Variants of an antibody Fv against an anti-sigma factor antagonist

The target was an anti-sigma factor antagonist from Pseudonocardiaceae: MSELDAAAVVTVGSDVVRGVPVLRVAGEIDTNVADEVRRALLPWLDGLRGPGVLDLTGVRFMASTGLSLLIEAARRRPAKLVLATAQRGVLRPLQLTGMSALLPTHPTVDLAVDAQLGAALAGMPSTA

The starting Fv, numbered sequentially along each chain, was: VH: EVQLVQSGAEVKKPGESLKISCKGSGYTFTTFEIGWVRQMPGKGLEWMGDIFPLLSYIYYSEKFKVQVTISADKSISTAYLQWSSLKASDTAMYYCARIDPRISDGINYWGQGTLVTVSS VL: DIVMTQTPLSLSVTPGQPASISCRSSQSVLGPNGYTDLHWYLQKPGQSPQLLIYEVSNRFEGVPDRFSGSGSGTDFTLKISRVEAEDVGVYYCMQSHQPPYTFGQGTKVEIK

A model of the two together, with the target as the first chain:
């Protein structure tokens, strides 16, 4: 079995970047680790007062269980979840399922955070 | 162990139809794209198109999009390449390839190839 | 389409000597995630292609450390520090930056 097809290893950690909540996920999201990610993601999401950034820049691959988790999260707290990723293994499934309209995505955490701060500095609540 | 096993060599006449197969095993078939690559005798490698089996999304290179049909059957972890009417110029080796986003859509596994010979 | 140009197209090497293969892309193949979408394959006589190097410089599992890749932008190089008899075959670079994915013409490496 190649190293790329061995059992997935994932890390999950919370952070705050310039006042914006960030949940950082790195590794692969497959069936073996989807529950671990879910157990961190959903409580974090429920605790958000404004939009939070889910940092997937360290996730190069997610299985269908990872896609299902993102769909669940988007439906659970509409307009509360913003993604940071430029990884084709995350973007392609979201684009092809039409979920990219429900999950605003930025290529980096800094850009995602900038977008949230820009809306706040304009003094206008997000209408999204 | 990840494997892509293709159907056997084919000898056909012009105008006949053909469907060749590529069965994936040792991984979750539906979550990786499968590409088809042509190699004409003595020539290099050409991308024909690919399929994302989970979503049945298919890309065809312009050169091949009216000449072949790419499909998959998720229930048996198999991708297909199909011609409705073969031409002598379709004589080539055809490879299936697993496209892996973890290596920027590089190909980490290839099928053994299916030789298709089309002659009158 | 992104055109991949390899040089030389043929290379005859004395066993134990180094070999170097150049690949140039008609445009940048740097992905938005910071990885470069350039890979190298070897097709040994009578075999399917096999992955040697992915993303410019990473050896795939089981590939000997005499193989190395380098480059950036549009210019890339595969080096074999000491060619062995088992290294005979045709080497291809490939871009996966945008469809259709494209290969170089191939470089045939032979032992003399």
């Amino acid at each position: 079995m190649s190293e790329l097809d061995a059992a997935a290893v994932v890390t999950v950690g919370s952070d705050v970047v310039r006042g914006v909540p960030v949940l950082r996920v790195a590794g692969e999201i497959d069936t073996n680790v989807a529950d671990e990610v879910r157990r961190a993601l959903l409580p974090w999401l429920d605790g958000l007062r404004g939009p939070g950034v889910l940092d997937l820049t360290g996730v190069r691959f997610m299985a269908s269980t990872g896609l299902s988790l993102l769909i669940e999260a988007a439906r659970r707290r509409p307009a509360k979840l913003v993604l940071a990723t430029a990884q084709r293994g995350v973007l392609r499934p979201l684009q092809l399922t039409g979920m990219s309209a429900l999950l605003p995505t930025h290529p980096t955490v800094d850009l995602a955070v900038d977008a949230q701060l820009g809306a706040a500095l304009a003094g206008m609540p997000s209408t999204a | 162990e990840v494997q892509l096993v293709q159907s056997g060599a084919e000898v056909k006449k012009p105008g006949e139809s053909l469907k060749i197969s590529c069965k994936g095993s040792g991984y979750t078939f539906t979550t990786f794209e499968i590409g088809w690559v042509r190699q004409m005798p003595g020539k290099g490698l050409e991308w024909m198109g690919d399929i994302f089996p989970l979503l049945s999304y298919i890309y065809y290179s312009e050169k091949f999009k009216v000449q072949v049909t790419i499909s998959a059957d998720k229930s048996i972890s198999t991708a297909y390449l199909q011609w409705s009417s073969l031409k002598a110029s379709d004589t080539a080796m055809y490879y299936c390839a697993r496209i892996d986003p973890r290596i920027s859509d590089g190909i980490n596994y290839w099928g053994q190839g299916t030789l298709v010979t089309v002659s009158s | 389409d992104i055109v991949m140009t390899q040089t030389p197209l043929s290379l005859s090497v004395t066993p134990g000597q180094p070999a170097s293969i150049s690949c140039r892309s008609s445009q940048s193949v740097l992905g938005p995630n910071g990885y470069t979408d350039l890979h190298w394959y070897l097709q040994k006589p009578g075999q399917s292609p096999q992955l040697l190097i992915y993303e410019v410089s990473n050896r795939f599992e089981g590939v000997p450390d005499r193989f190395s890749g380098s480059g950036s932008g549009t210019d890339f190089t595969l080096k074999i520090s000491r060619v062995e008899a088992e290294d005979v075959g045709v080497y291809y670079c490939m871009q996966s930056h945008q469809p259709p994915y494209t290969f170089g013409q191939g470089t045939k490496v032979e032992i003399k």

All structures and binding effects described here were computed, and none was measured.

The first mutant changed H:threonine 31 to aspartate in CDR-H1 (H: and L: mark the binder's heavy and light chains; target residues have no prefix). Predicted binding after this mutation was far stronger. The threonine had rested against Phe61 and Ala63, and the aspartate kept both contacts while adding a hydrogen bond to the backbone of Ser64. A carboxylate is a good acceptor for a backbone amide, which probably explained the gain. This mutant became the incumbent, the best design so far, on which new mutants were built and judged.

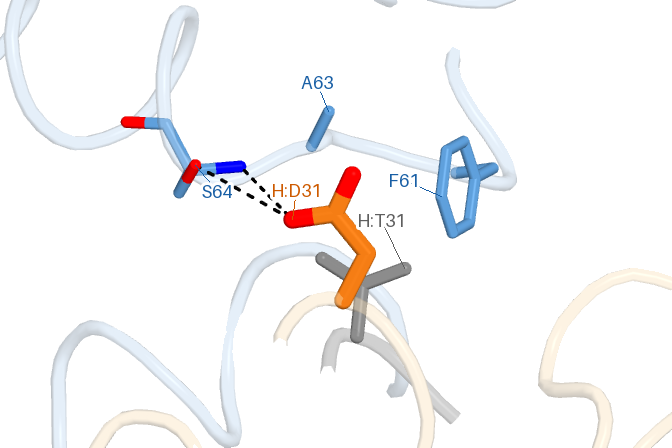
H:Threonine 31 to aspartate beside Phe61, Ala63 and Ser64, with the old side chain gray, the new one orange and target residues blue. Dashes in these pictures mark polar contacts in a single prediction; the discussion ignores those that don't recur across predictions.

Changing H:phenylalanine 32 to tyrosine in CDR-H1 together with L:tyrosine 35 to serine in CDR-L1 was flagged as a predicted loss of affinity. Either ring at H:32 lay against Phe61. The small serine, however, gave up the contact of L:Tyr35 with Arg60, and the hydrogen bond from H:Ser104 to that arginine also disappeared. Poorer support for Arg60 was a plausible cause, although this mutant could not separate the two mutations. Neither was kept.

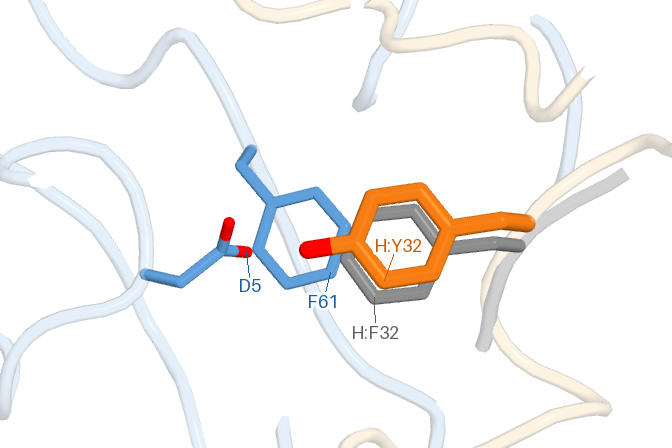
H:Phenylalanine 32 to tyrosine, with Asp5 and Phe61 of the target.

Introduced together, H:asparagine 108 to threonine in CDR-H3 and L:glutamate 55 to threonine in CDR-L2 were a large setback for predicted binding. H:Asn108 had only grazed Asp5, whereas L:Glu55 had formed a salt bridge with Arg60; neither threonine held a steady contact. Arg60 also lost H:Ser104 and L:Tyr35 as partners, and H:Phe52 left Pro93. The unravelling around Arg60 seemed the likelier source of harm, and the pair was discarded.

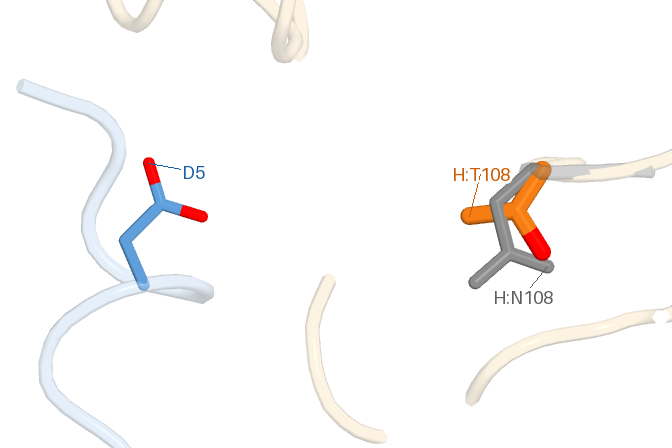
H:Asparagine 108 to threonine, with Asp5 of the target.

Computed binding was far weaker after H:aspartate 105 to leucine in CDR-H3 was combined with L:glutamate 55 to tyrosine. The original carboxylates had formed salt bridges with Arg88 and Arg60, respectively. The mutant could not be placed reliably on the target, so its contacts were unknown. Removing a countercharge from two arginines at once was a reasonable explanation, and the incumbent stood.

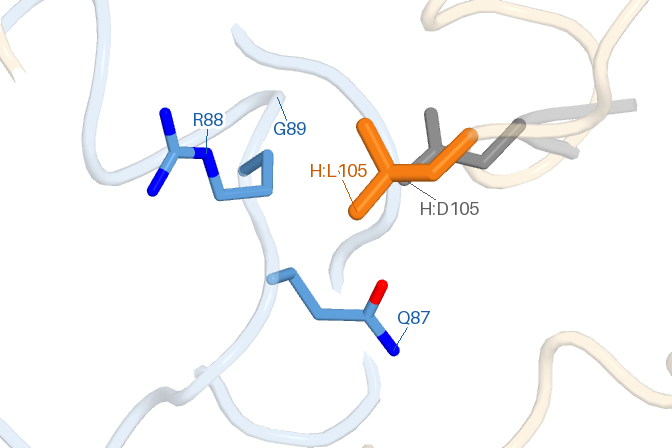
H:Aspartate 105 to leucine near Gln87, Arg88 and Gly89, with the old binder overlaid on the new pose.

Two mutations in CDR-H2, H:phenylalanine 52 to tyrosine and H:leucine 55 to phenylalanine, registered as a predicted gain in affinity. H:Leu55 had touched Leu96 and Thr97, and the larger phenylalanine reached Leu67 and Pro93 as well. The ring at H:52 stayed on Leu96 and exchanged Pro93 for Arg92. Elsewhere, L:Glu61 gained a hydrogen bond to Ser2, and H:Leu54 parted from Ser64. Fuller coverage of a largely nonpolar helical surface probably helped, though neither mutation could be credited alone. Both passed into the new incumbent.

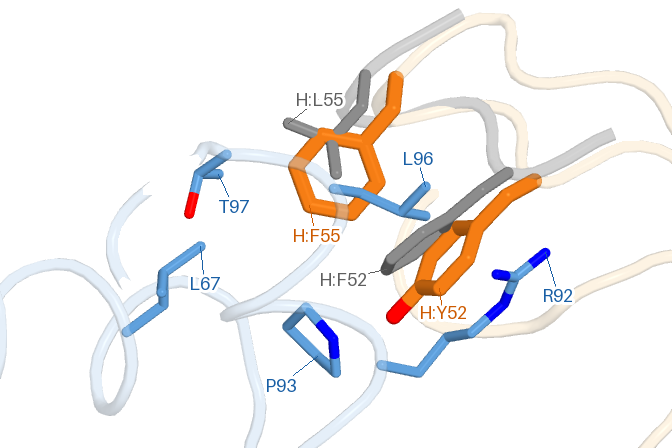
H:Leucine 55 to phenylalanine and H:phenylalanine 52 to tyrosine, with Leu67, Arg92, Pro93, Leu96 and Thr97.

Introduced into this binder, H:glutamate 33 to arginine in CDR-H1 was a severe setback for modelled binding. The glutamate had made only glancing contact with Arg92 in the incumbent, and the mutant yielded no trustworthy arrangement of the complex. The reversal presumably set one positive charge near another, and such repulsion needs no close packing. The glutamate was retained.

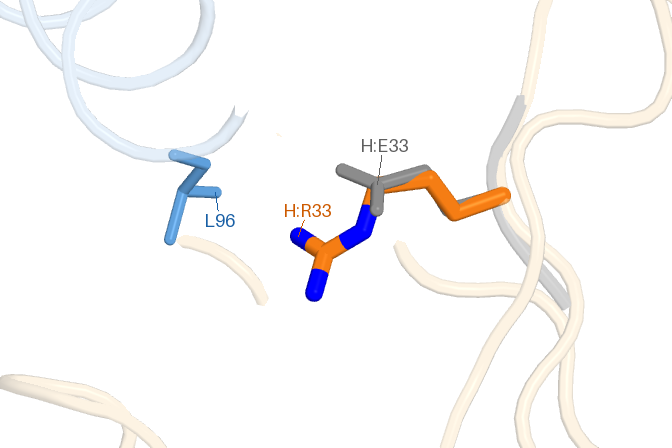
H:Glutamate 33 to arginine near Leu96, with the old binder overlaid on the new pose.

Predicted binding after L:asparagine 33 to glutamate in CDR-L1 was about the same. The asparagine had lain against Ala86 and Gln87 and hydrogen-bonded to the latter. The glutamate still touched Gln87 but traded the other interactions for a salt bridge with Arg88. That arginine already had acidic partners, so another may merely have offset the losses. The mutation was not adopted.

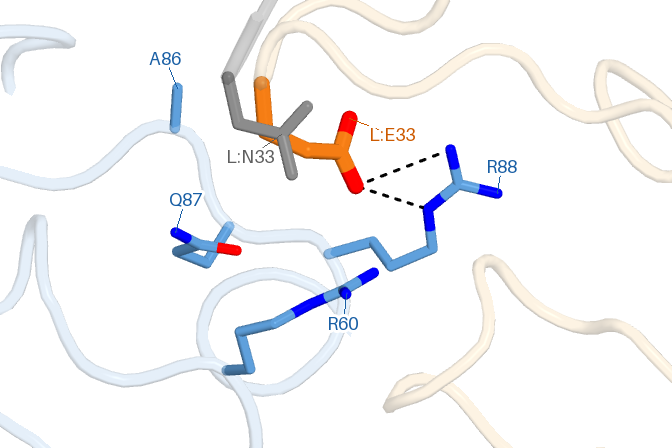
L:Asparagine 33 to glutamate, with Arg60, Ala86, Gln87 and Arg88.

Shortening H:asparagine 108 to alanine was flagged as a gain in computed affinity. The asparagine had brushed Leu4 and Asp5, and the alanine brushed only Leu4, so direct contacts explained little. However, L:Phe60 now settled against Leu4, and H:Asp100 no longer sat close to the like charge of Asp5. The smaller side chain may have let the target's N-terminal segment fit more comfortably. The earlier threonine here, coupled with a lost salt bridge, had been no clean test of this position. The alanine mutant became the incumbent.

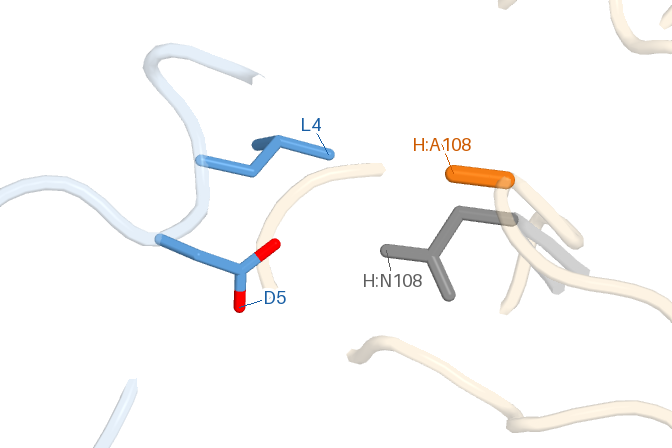
H:Asparagine 108 to alanine, with Leu4 and Asp5 of the target.

In this new background, H:phenylalanine 32 to histidine was a neutral change for predicted binding. The imidazole met Phe61 as the phenyl ring had, suggesting that a smaller, more polar ring could serve equally well. The incumbent kept its phenylalanine.

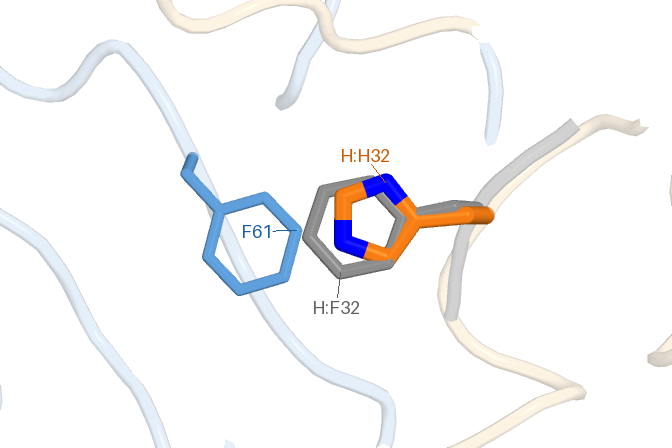
H:Phenylalanine 32 to histidine, with Phe61 of the target.

Modelled binding after L:phenylalanine 60 to histidine in CDR-L2 was essentially unchanged. The phenylalanine had packed against Leu4, which the histidine scarcely reached. This contact therefore seemed to be worth little, and was unlikely by itself to explain the benefit of H:Ala108. The histidine was not carried forward.

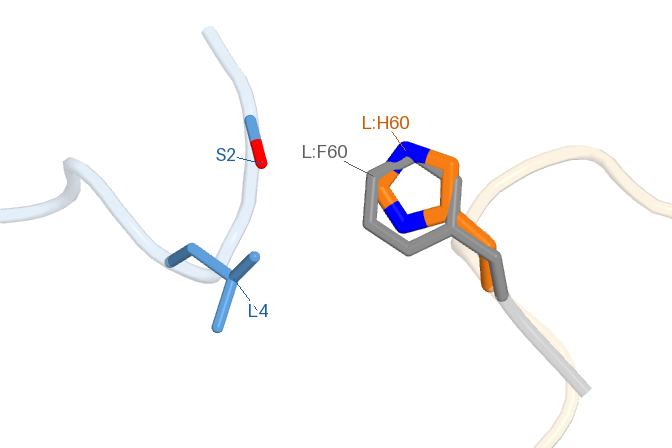
L:Phenylalanine 60 to histidine, with Ser2 and Leu4 of the target.

Pairing H:arginine 102 to glutamate in CDR-H3 with L:tyrosine 35 to aspartate registered as a large predicted loss of affinity. H:Arg102 had formed salt bridges with Asp5 and Glu28, hydrogen-bonded to the backbone of Leu4, and packed among Leu4, Glu28, Arg60 and Phe61. The glutamate preserved a backbone hydrogen bond to Arg60 but pressed a negative charge against Glu28. L:Asp35 replaced ring packing with a salt bridge to Arg60, while the links from H:Arg98 to Asp5, H:Pro101 to Arg88 and H:Ser104 to Arg60 vanished. Charge reversal at an acidic site probably outweighed the new ion pair, and both mutations were dropped.

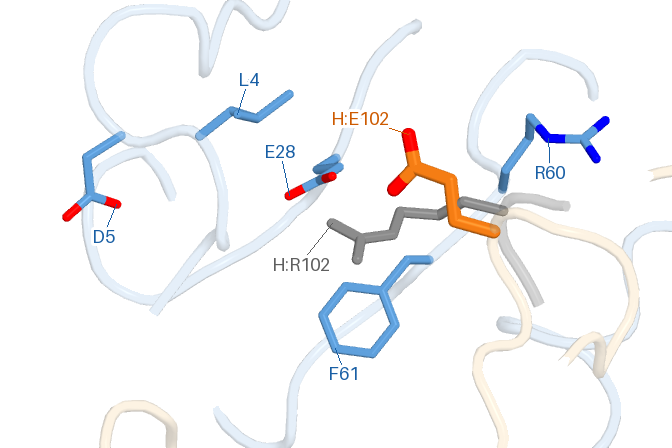
H:Arginine 102 to glutamate, with Leu4, Asp5, Glu28, Arg60 and Phe61.

Introduced together, H:serine 104 to isoleucine in CDR-H3 and L:asparagine 33 to phenylalanine were a major setback for computed binding. The isoleucine lacked the serine's hydrogen bond to Arg60 and merely skimmed Arg88. The phenylalanine kept Ala86 and reached Leu91 and Pro107, but forfeited the hydrogen bond to Gln87. Packing was also lost between H:Tyr52 and Arg92, H:Phe55 and Pro93, and H:Arg102 and Glu28. Replacing small polar groups with nonpolar bulk appeared to have shifted the wider interface, and the incumbent remained.

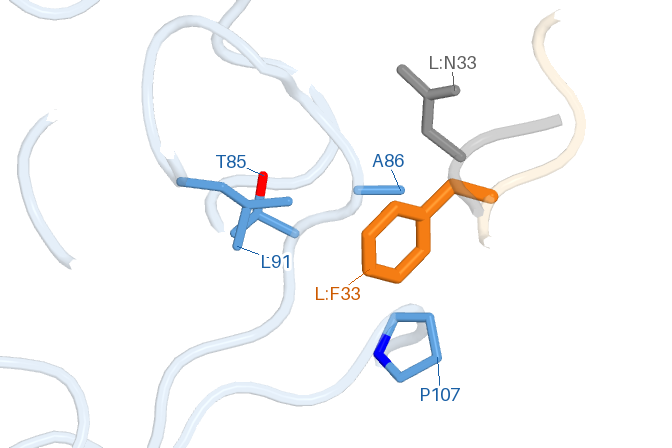
L:Asparagine 33 to phenylalanine near Thr85, Ala86, Leu91 and Pro107, with the old binder overlaid on the new pose.

Predicted binding after H:phenylalanine 32 to tyrosine, this time alone, was about the same. Both rings lay against Phe61, and the hydroxyl added no contact. This pointed to the serine at L:35 as the liability in the earlier pair, although the background had since changed. The tyrosine was not kept.

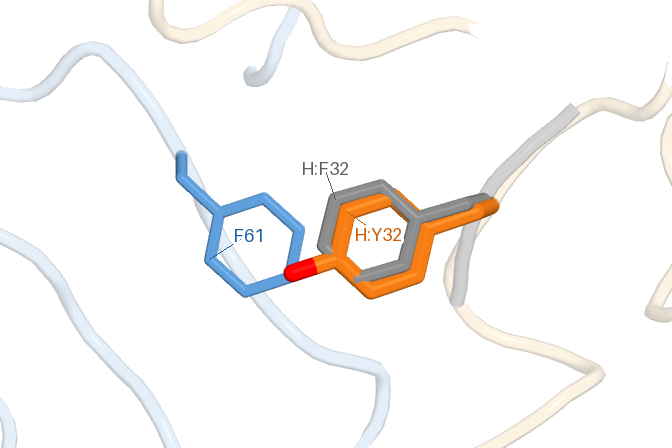
H:Phenylalanine 32 to tyrosine, with Phe61 of the target.

Changing H:tyrosine 57 to phenylalanine in CDR-H2 was marked as having little expected effect on affinity. The ring contacted Arg92 and Leu96 with or without its hydroxyl, which therefore seemed dispensable. The incumbent was left as it was.

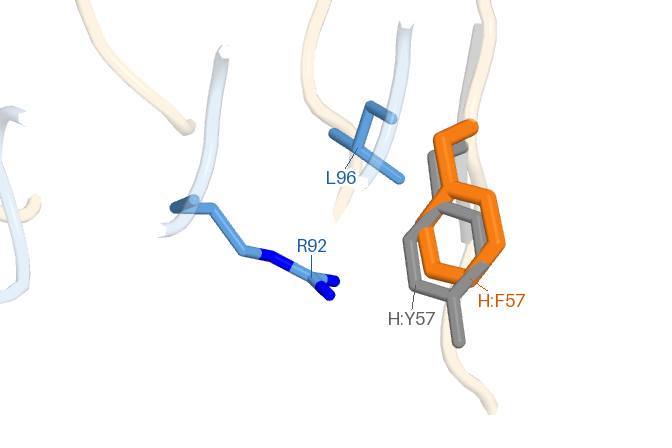
H:Tyrosine 57 to phenylalanine, with Arg92 and Leu96 of the target.

Placed in CDR-H3, H:isoleucine 103 to tyrosine was a neutral change for modelled binding. The isoleucine had leaned on Leu4, whereas the tyrosine found no lasting partner. H:Arg102 lost its hold on Leu4 and H:Arg98 its salt bridge with Asp5, while the backbone of H:Pro101 gained a hydrogen bond to Arg60. The contacts did not readily explain why these losses cost so little. The isoleucine stayed.

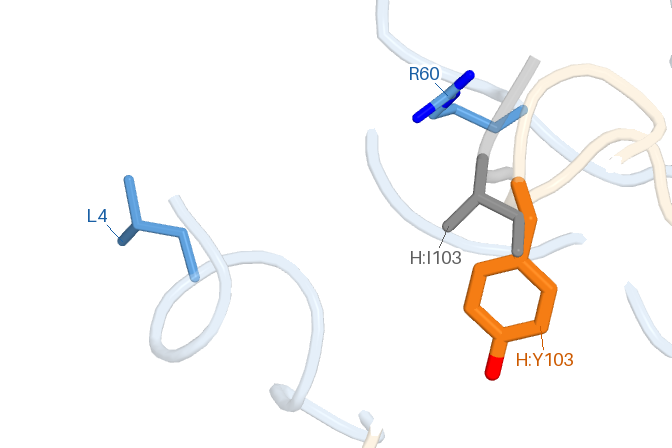
H:Isoleucine 103 to tyrosine, with Leu4 and Arg60 of the target.

Computed binding after H:tyrosine 57 to glutamine was much as before. The glutamine kept the contact with Leu96 but not that with Arg92, and H:Phe55 drew away from Leu67. Position H:57 apparently did not require a ring at all. The mutation was set aside.

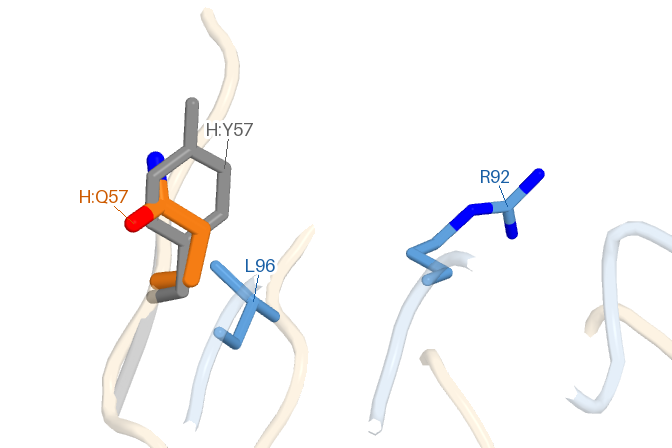
H:Tyrosine 57 to glutamine, with Arg92 and Leu96 of the target.

Converting H:aspartate 31 to asparagine registered as making little difference to predicted affinity. The amide preserved both the packing against Phe61 and Ala63 and the hydrogen bond to the backbone of Ser64. The advantage over threonine thus probably came from a well-placed hydrogen bond and did not depend on charge. The aspartate was retained.

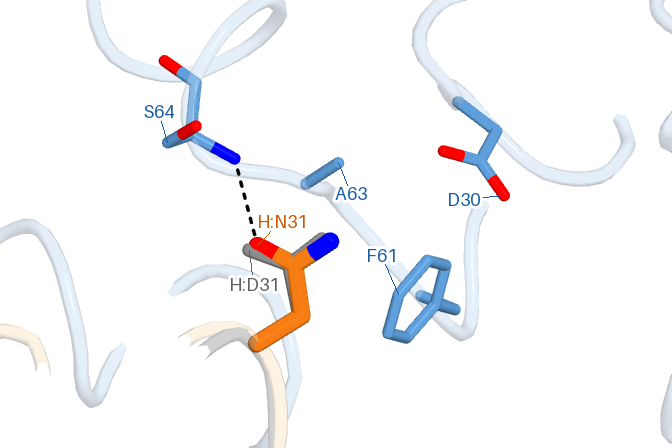
H:Aspartate 31 to asparagine, with Asp30, Phe61, Ala63 and Ser64.

The best design overall carried H:threonine 31 to aspartate, H:phenylalanine 52 to tyrosine, H:leucine 55 to phenylalanine and H:asparagine 108 to alanine. Its interface was modelled with confidence, and its predicted binding was far stronger than that of the starting Fv. Its sequence was: VH: EVQLVQSGAEVKKPGESLKISCKGSGYTFTDFEIGWVRQMPGKGLEWMGDIYPLFSYIYYSEKFKVQVTISADKSISTAYLQWSSLKASDTAMYYCARIDPRISDGIAYWGQGTLVTVSS VL: DIVMTQTPLSLSVTPGQPASISCRSSQSVLGPNGYTDLHWYLQKPGQSPQLLIYEVSNRFEGVPDRFSGSGSGTDFTLKISRVEAEDVGVYYCMQSHQPPYTFGQGTKVEIK

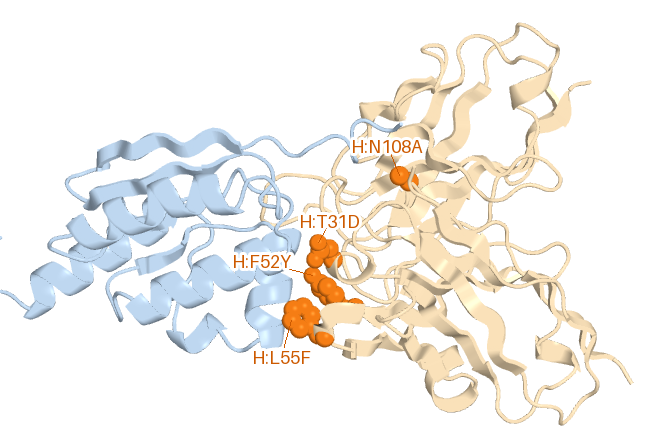
The whole final complex, with the target pale blue, the binder pale orange and the side chains that differ from the start as orange spheres.

Taken together, the predictions favored a binder that complemented the target's charges. H:Arg102 lay between Asp5 and Glu28, while carboxylates met the target's arginines: L:Glu55 at Arg60, H:Asp105 and L:Asp37 at Arg88, and H:Glu33 at Arg92. Arg60 was further held by the hydroxyl of H:Ser104 and the ring of L:Tyr35. Around this core, the predictions favored aspartate or asparagine at H:31 for the backbone of Ser64, the aromatic pair H:Tyr52 and H:Phe55 over the helical surface around Leu96, and a small alanine at H:108.

They tolerated each ring tried at H:32, along with the alternatives tested at H:57, H:103 and L:60 and a glutamate at L:33. They disfavored reversing the charge at H:33 and, on the evidence of paired mutations only, reversing it at H:102, stripping partners from Arg60 or Arg88, and putting nonpolar bulk in place of the hydrogen-bonding side chains at H:104 and L:33.